Biochemist: This site on molybdopterin oxidoreductase mixes threonine-rich strands, exposed arginines and a partly hydrophobic helix. How does a helical minibinder cover that surface without stranding polar groups or charges?

The target sequence is MEKRELTCIVCPNGCHLVVEVEGKEIVNISGYECKRGLKYAEDEIIMPKRTLTTTVKAEGGHLPVVSVRTKEPIPKELLNKAVYELSRITVKPPINVGDVIVKNILSTGVDVIATRALYSK

The starting binder, 88 residues long, is GGPNAMTKKEAIDQVANNLALWFAYQGINVNTEKQQKLIRSLVAEHAQIYLEHEPDIDVTEDDLTPEFILLIAELTPELAKEFKKELQ

Predicted structure:
Amino acid sequence: MEKRELTCIVCPNGCHLVVEVEGKEIVNISGYECKRGLKYAEDEIIMPKRTLTTTVKAEGGHLPVVSVRTKEPIPKELLNKAVYELSRITVKPPINVGDVIVKNILSTGVDVIATRALYSK
Amino acid sequence: GGPNAMTKKEAIDQVANNLALWFAYQGINVNTEKQQKLIRSLVAEHAQIYLEHEPDIDVTEDDLTPEFILLIAELTPELAKEFKKELQ
């Protein structure tokens, strides 16, 4: 049983939250005053996630890079590693918005997709 | 959207970190007007993705000062070092 303490940032009250965790499961959450504080505690303890935006290198396109994003949020601890993996990728036109550039980035189950089109020079 | 929606400043900072690290791994020095123009465009574009559920918030040129762009150039070597530690 672990106890994790954090300050809720979703409202002006700044509630002091205590989350009790056993393994990967939340056993108890206390100190919240609203549903948003409860949800915040759950998200911060289990696995904080964030969408990644970055680029991949393009050859032969009207731009030297193609903007990409993870289709869904991925674990925040993996963002920098995902940037590294994407730094090793080179694509060629044509690329359309929504095209999958990398499938299942870092075994997260999340694809990386293009957010801008890439045309030939 | 969501309970932990990003502020404009947080979105810009996250994008700056993502791009600085990417540039470091590409070996791109951010020291020409062309590269600075590219970075400015990418930051605005990518920050807007983080704010896609906040339609009244817009990233403008005033958010992307020359000092901010130079800060990205200064952070790139340090971010590359930190990232290498995470790969070990």

Structural biologist: It lays its first two helices against the strands, while the first and third meet the target's helix. All the structures and outcomes here are computed, not measured.

Biochemist: Does Glu45Arg strengthen the binder's predicted hold on the target?

Structural biologist: No, predicted binding gets much weaker. Glu45, in the binder's second helix, hydrogen-bonds to target Ser67 and forms a salt bridge with target Arg116. The variant has no reliable pose, plausibly because arginine turns that attraction into repulsion.

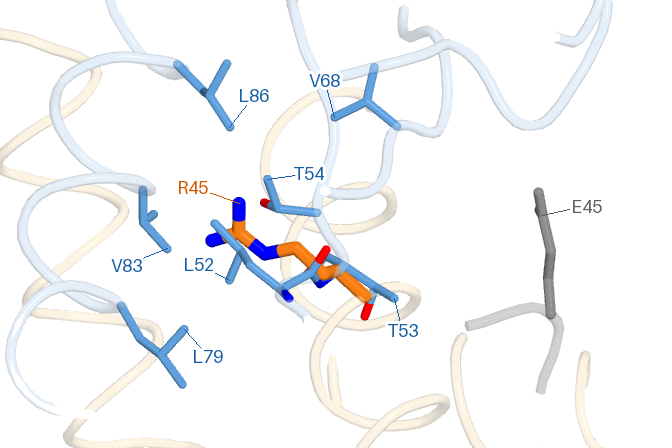
Glu45Arg overlaid on the earlier pose, with target Leu52, Thr53 and Thr54; old side chains are gray, new ones orange and target residues blue. In every panel, a dashed line is a polar contact in that particular model; some don't hold up in repeat predictions, and the text doesn't count them.

Biochemist: What is the predicted impact of Glu52Asp + Phe83Ile?

Structural biologist: Modelled binding strength falls sharply. Binder Glu52 pairs with target Arg69, while Phe83, in the third helix, rests against target Asn80, Lys81 and Tyr84. With a shorter acid and no aromatic ring, the placement becomes uncertain; either replacement could be responsible.

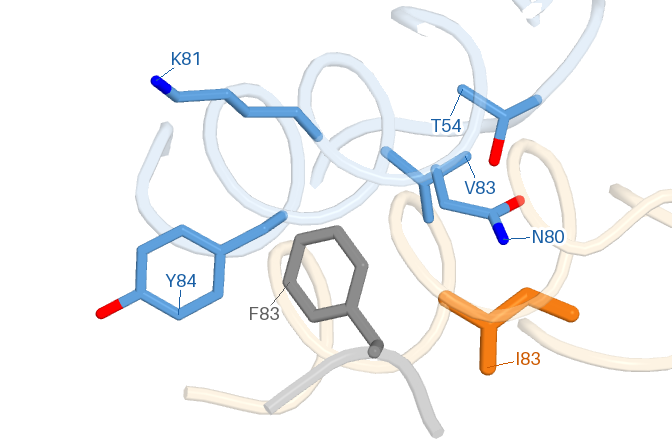
Phe83Ile overlaid on the earlier pose, with target Asn80, Lys81 and Tyr84.

Biochemist: Is Val15Met expected to outperform the running best?

Structural biologist: No, it is predicted to fall far short. Val15, in the first helix, only grazes target Thr53. Methionine finds no lasting partner, and binder Phe83 loses target Lys81. The longer side chain may disturb the binder's own packing.

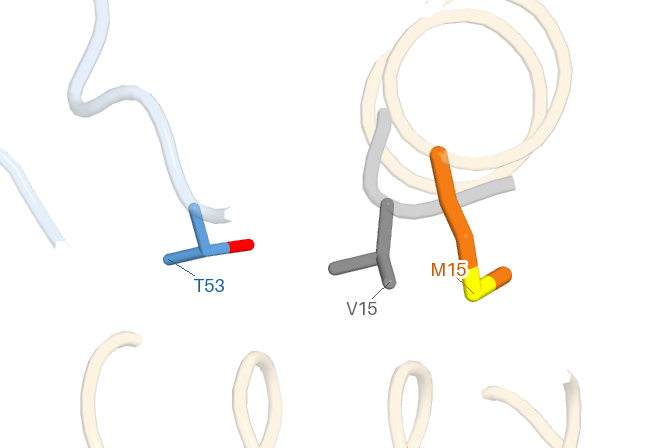
Val15Met with target Thr53.

Biochemist: Does Phe23Tyr improve or worsen predicted binding?

Structural biologist: It improves it in the prediction and becomes the running best. Neither ring at this first-helix position keeps contact with the target, but nearby binder Tyr25 now packs against target Val83. Any benefit from the added hydroxyl is presumably indirect.

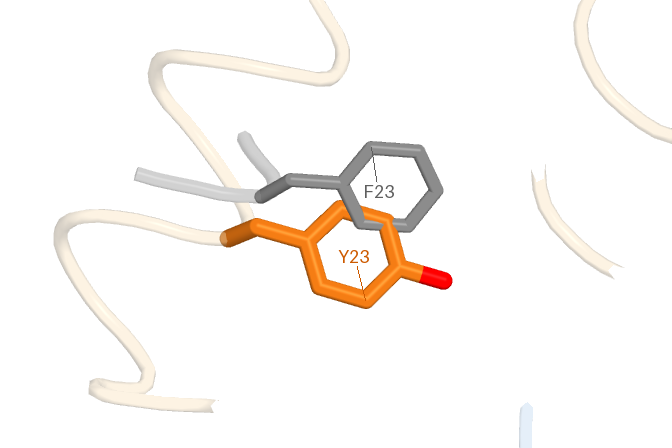
Phe23Tyr, with no target residue close enough to draw.

Biochemist: With Tyr23 carried forward, does Ser41Ala strengthen the modelled hold?

Structural biologist: No, predicted binding is much weaker, and no dependable pose emerges. Ser41, in the second helix, has no steady partner on the target, so the contacts don't explain why removing its hydroxyl matters.

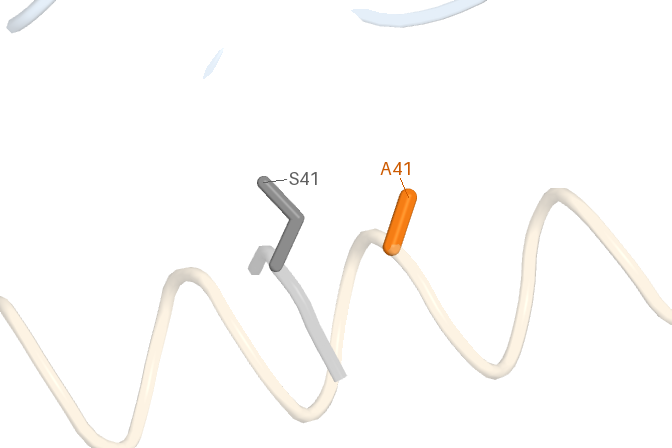
Ser41Ala overlaid on the earlier pose, with no target residue close enough to draw.

Biochemist: How does Asn18Ser + Glu52Arg affect computed binding strength?

Structural biologist: Computed strength drops steeply. Binder Asn18 lies against target Leu52 and hydrogen-bonds to the backbone of target Thr53; the shorter serine merely brushes them. Binder Arg52 puts positive charge beside target Arg69, where there was a salt bridge. Binder Glu45 and Ile49 also lose packing against target Arg116 and Arg69, respectively. Both replacements could contribute.

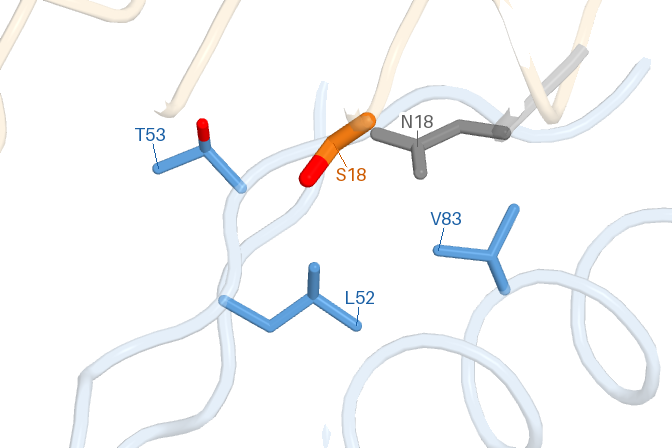
Asn18Ser with target Leu52, Thr53 and Val83.

Biochemist: Would the Ser41Ala + Leu51Val design be predicted to beat the running best?

Structural biologist: No, it underperforms badly in the prediction and has no clear placement. Neither original second-helix residue steadily touches the target. Ser41Ala is already damaging alone, so this says little about the valine.

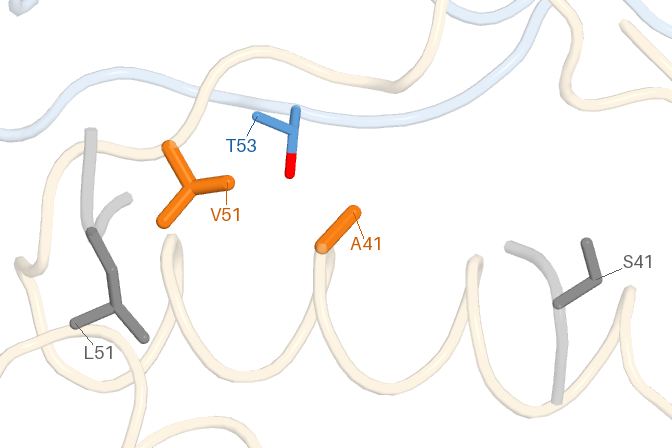
Ser41Ala + Leu51Val overlaid on the earlier pose, with target Thr53.

Biochemist: Is Gln36Arg better or worse for modelled binding?

Structural biologist: Neither; the prediction looks neutral, and the running best stands. Position 36, in the binder's second helix, makes no lasting target contact with either side chain, so the added charge probably has little to act on.

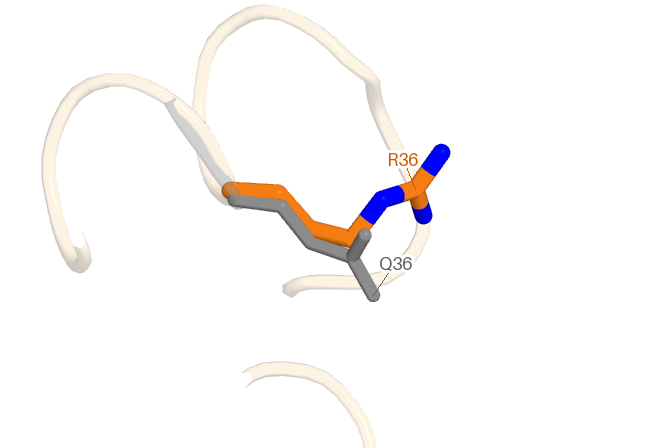
Gln36Arg, with no target residue close enough to draw.

Biochemist: Does Glu52Asp + Leu87Phe tighten the predicted grip?

Structural biologist: No, predicted binding gets far weaker. Binder Asp52 doesn't keep the salt bridge to target Arg69, and Phe87, in the third helix, loses leucine's contact with target Tyr84. The binder shifts, and its Glu45 stops packing against target Arg116. The two replacements' effects can't be separated.

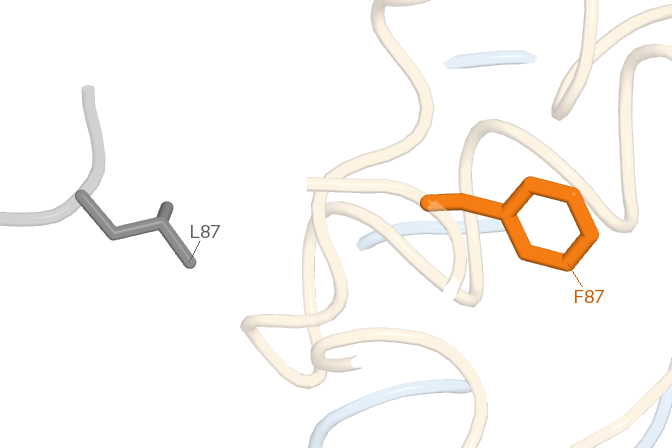
Leu87Phe, with the old binder overlaid on the new pose and no target residue close enough to draw.

Biochemist: What does Leu42Lys do to expected binding strength?

Structural biologist: Expected strength decreases greatly. Leu42, in the second helix, covers target Thr55 and Val65. Lysine leaves the pose unresolved, probably because this largely nonpolar patch can't compensate for burying a charge.

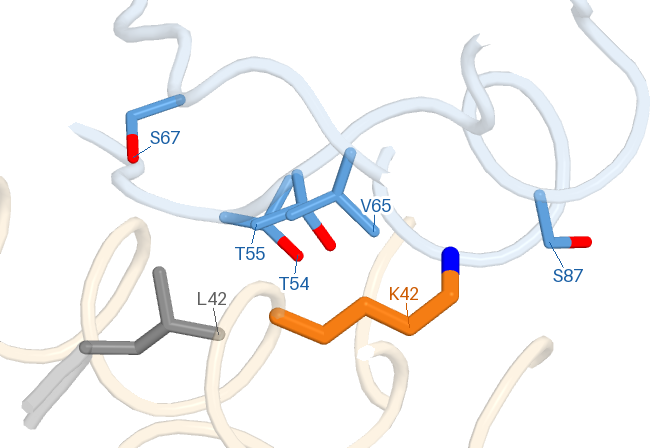
Leu42Lys overlaid on the earlier pose, with target Thr55, Val65 and Ser67.

Biochemist: Does Glu45Asp outperform the running best in the prediction?

Structural biologist: No, predicted performance is on par, so it isn't kept. Aspartate retains the salt bridge to target Arg116, though it loses the packing there and the hydrogen bond to target Ser67. Binder Leu38 gains contact with target Pro64. Given the arginine result, charge seems to matter more here than length.

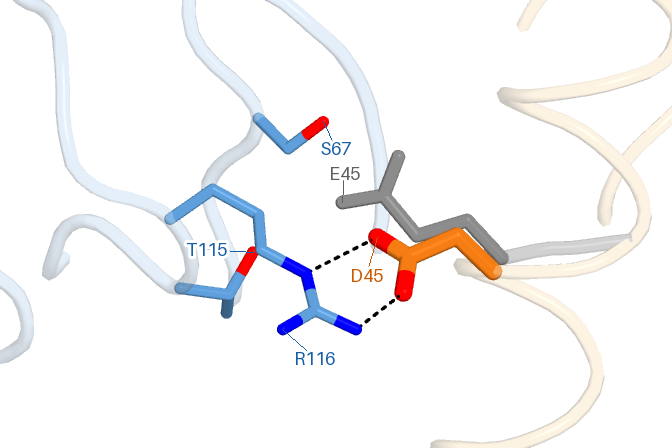
Glu45Asp with target Ser67, Thr115 and Arg116.

Biochemist: Does Leu87Ile help or hurt computed binding?

Structural biologist: Neither; computed binding is about the same, and leucine stays. Isoleucine gives up the contact with target Tyr84, suggesting that this end of the binder contributes little.

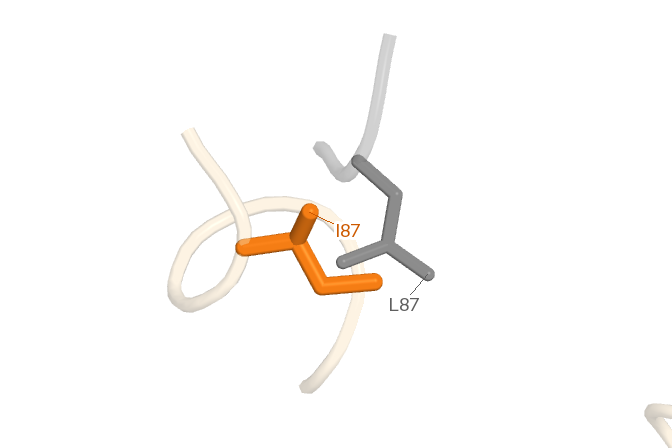
Leu87Ile, with the old binder overlaid on the new pose and no target residue close enough to draw.

Biochemist: Does His46Leu strengthen the modelled hold?

Structural biologist: No, modelled binding weakens greatly, with no convincing pose. His46, in the second helix, fits against target Thr53, Thr54 and Ser67 and hydrogen-bonds to that serine. Leucine has neither a flat ring nor a polar atom, and this hydroxyl-rich patch may need both.

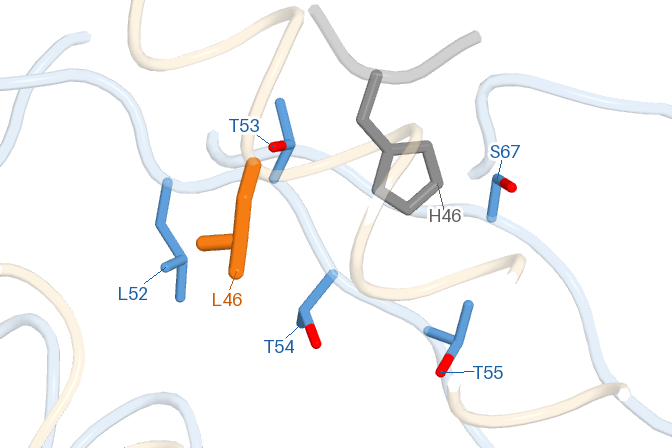
His46Leu overlaid on the earlier pose, with target Thr53, Thr54 and Ser67.

Biochemist: And the predicted impact of Glu45Asp + Leu87Met?

Structural biologist: Predicted strength is essentially unaffected, so neither is adopted. Binder Asp45 again pairs with target Arg116, and binder Leu38 reaches target Pro64. Met87 trades target Tyr84 for Lys81. Since Glu45Asp alone is neutral, the methionine appears tolerated too.

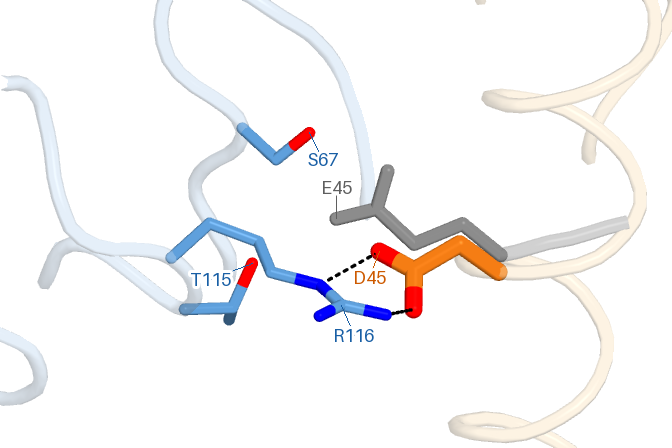
Glu45Asp, from the paired design, with target Ser67, Thr115 and Arg116.

Biochemist: Should we expect Leu21Lys + His46Gln to outdo the running best?

Structural biologist: No, it is predicted to do far worse, and its position is uncertain. Leu21, in the first helix, leans on target Asn80, and lysine brings a charge there. Glutamine can hydrogen-bond but lacks the ring that binder His46 sets against the target's threonines. Either change could account for the loss.

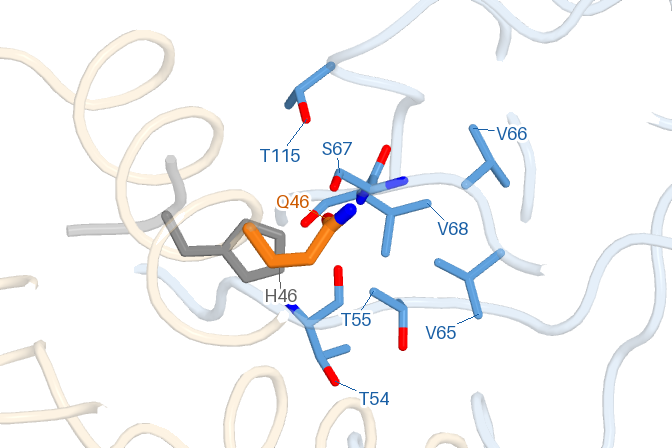
His46Gln overlaid on the earlier pose, with target Thr54, Thr55 and Ser67.

Biochemist: Does Leu42Ser + Glu52Asp improve or worsen expected binding?

Structural biologist: It worsens it substantially in the prediction, leaving no trustworthy pose. Serine is probably too small and polar to cover target Thr55 and Val65, which fits the lysine result. But the acid facing target Arg69 is also shortened, so the cause remains open.

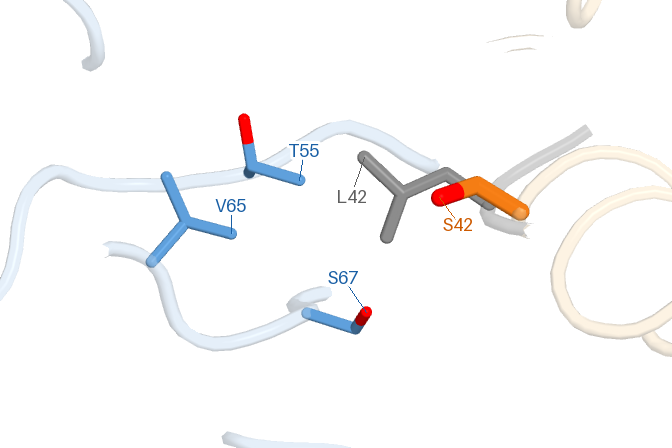
Leu42Ser with target Thr55, Val65 and Ser67.

Biochemist: Does Ile49Glu strengthen predicted binding?

Structural biologist: No, predicted binding gets much weaker, without a settled pose. Ile49, in the second helix, nestles among target Thr53, Arg69 and Thr115. An acid might seem to suit the arginine, but losing nonpolar packing and partly burying a carboxylate probably cost more.

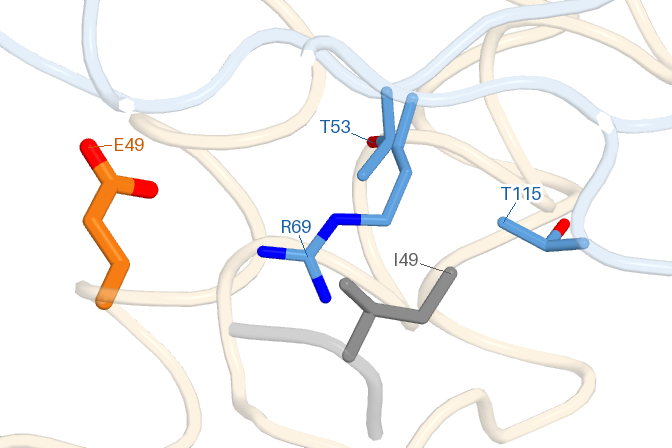
Ile49Glu overlaid on the earlier pose, with target Thr53, Arg69 and Thr115.

Biochemist: How does Ala11Leu + Gln36Arg change computed binding strength?

Structural biologist: Computed strength increases greatly, making this the running best. Neither position steadily touches the target, before or after. Elsewhere, binder Glu10 gains a salt bridge to target Arg50, binder Asn18 packs against target Thr53, and binder His53 meets target Arg69. Meanwhile binder Tyr25, Glu52 and Leu87 lose target Val83, Arg69 and Tyr84, respectively.

Gln36Arg alone is neutral, which points to Ala11Leu or the combination. The larger leucine may adjust how the first helix packs within the binder.

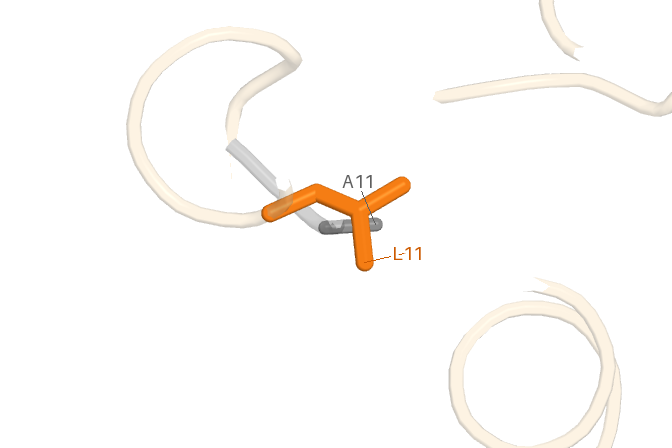
Ala11Leu, with no target residue close enough to draw.

Biochemist: Which design is best overall?

Structural biologist: That one, carrying Ala11Leu + Phe23Tyr + Gln36Arg. It has a confidently modelled interface and is predicted to bind far better than the start.

Its sequence is GGPNAMTKKELIDQVANNLALWYAYQGINVNTEKQRKLIRSLVAEHAQIYLEHEPDIDVTEDDLTPEFILLIAELTPELAKEFKKELQ

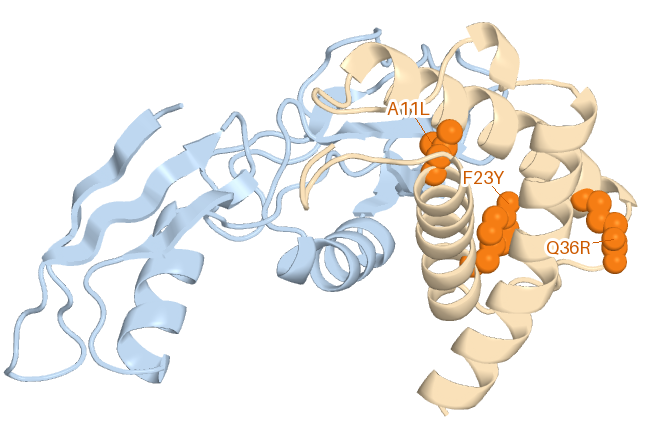
The whole final complex, with the target pale blue, the binder pale orange and side chains that differ from the start as orange spheres.

Biochemist: So what does this target want from a binder?

Structural biologist: The predictions favor a second helix with nonpolar Leu42 and Ile49 against the target's strands, His46 hydrogen-bonding to target Ser67, and either acid at position 45 facing target Arg116. Binder Glu10 and Glu54 pair with target Arg50, while the bridge from binder Glu52 to target Arg69 appears dispensable.

Binder Asn18, Trp22, Gln26 and Tyr50 hydrogen-bond to the target's backbone, and binder Leu21, Trp22 and Tyr25 cover its helix, though none of these is varied alone. Away from direct contact, the predictions favor Tyr23, Leu11 alongside Arg36, and keeping Val15 and Ser41. They disfavor positive charge facing the target's arginines, charges at binder positions 42 and 49, and a purely nonpolar side chain in place of His46.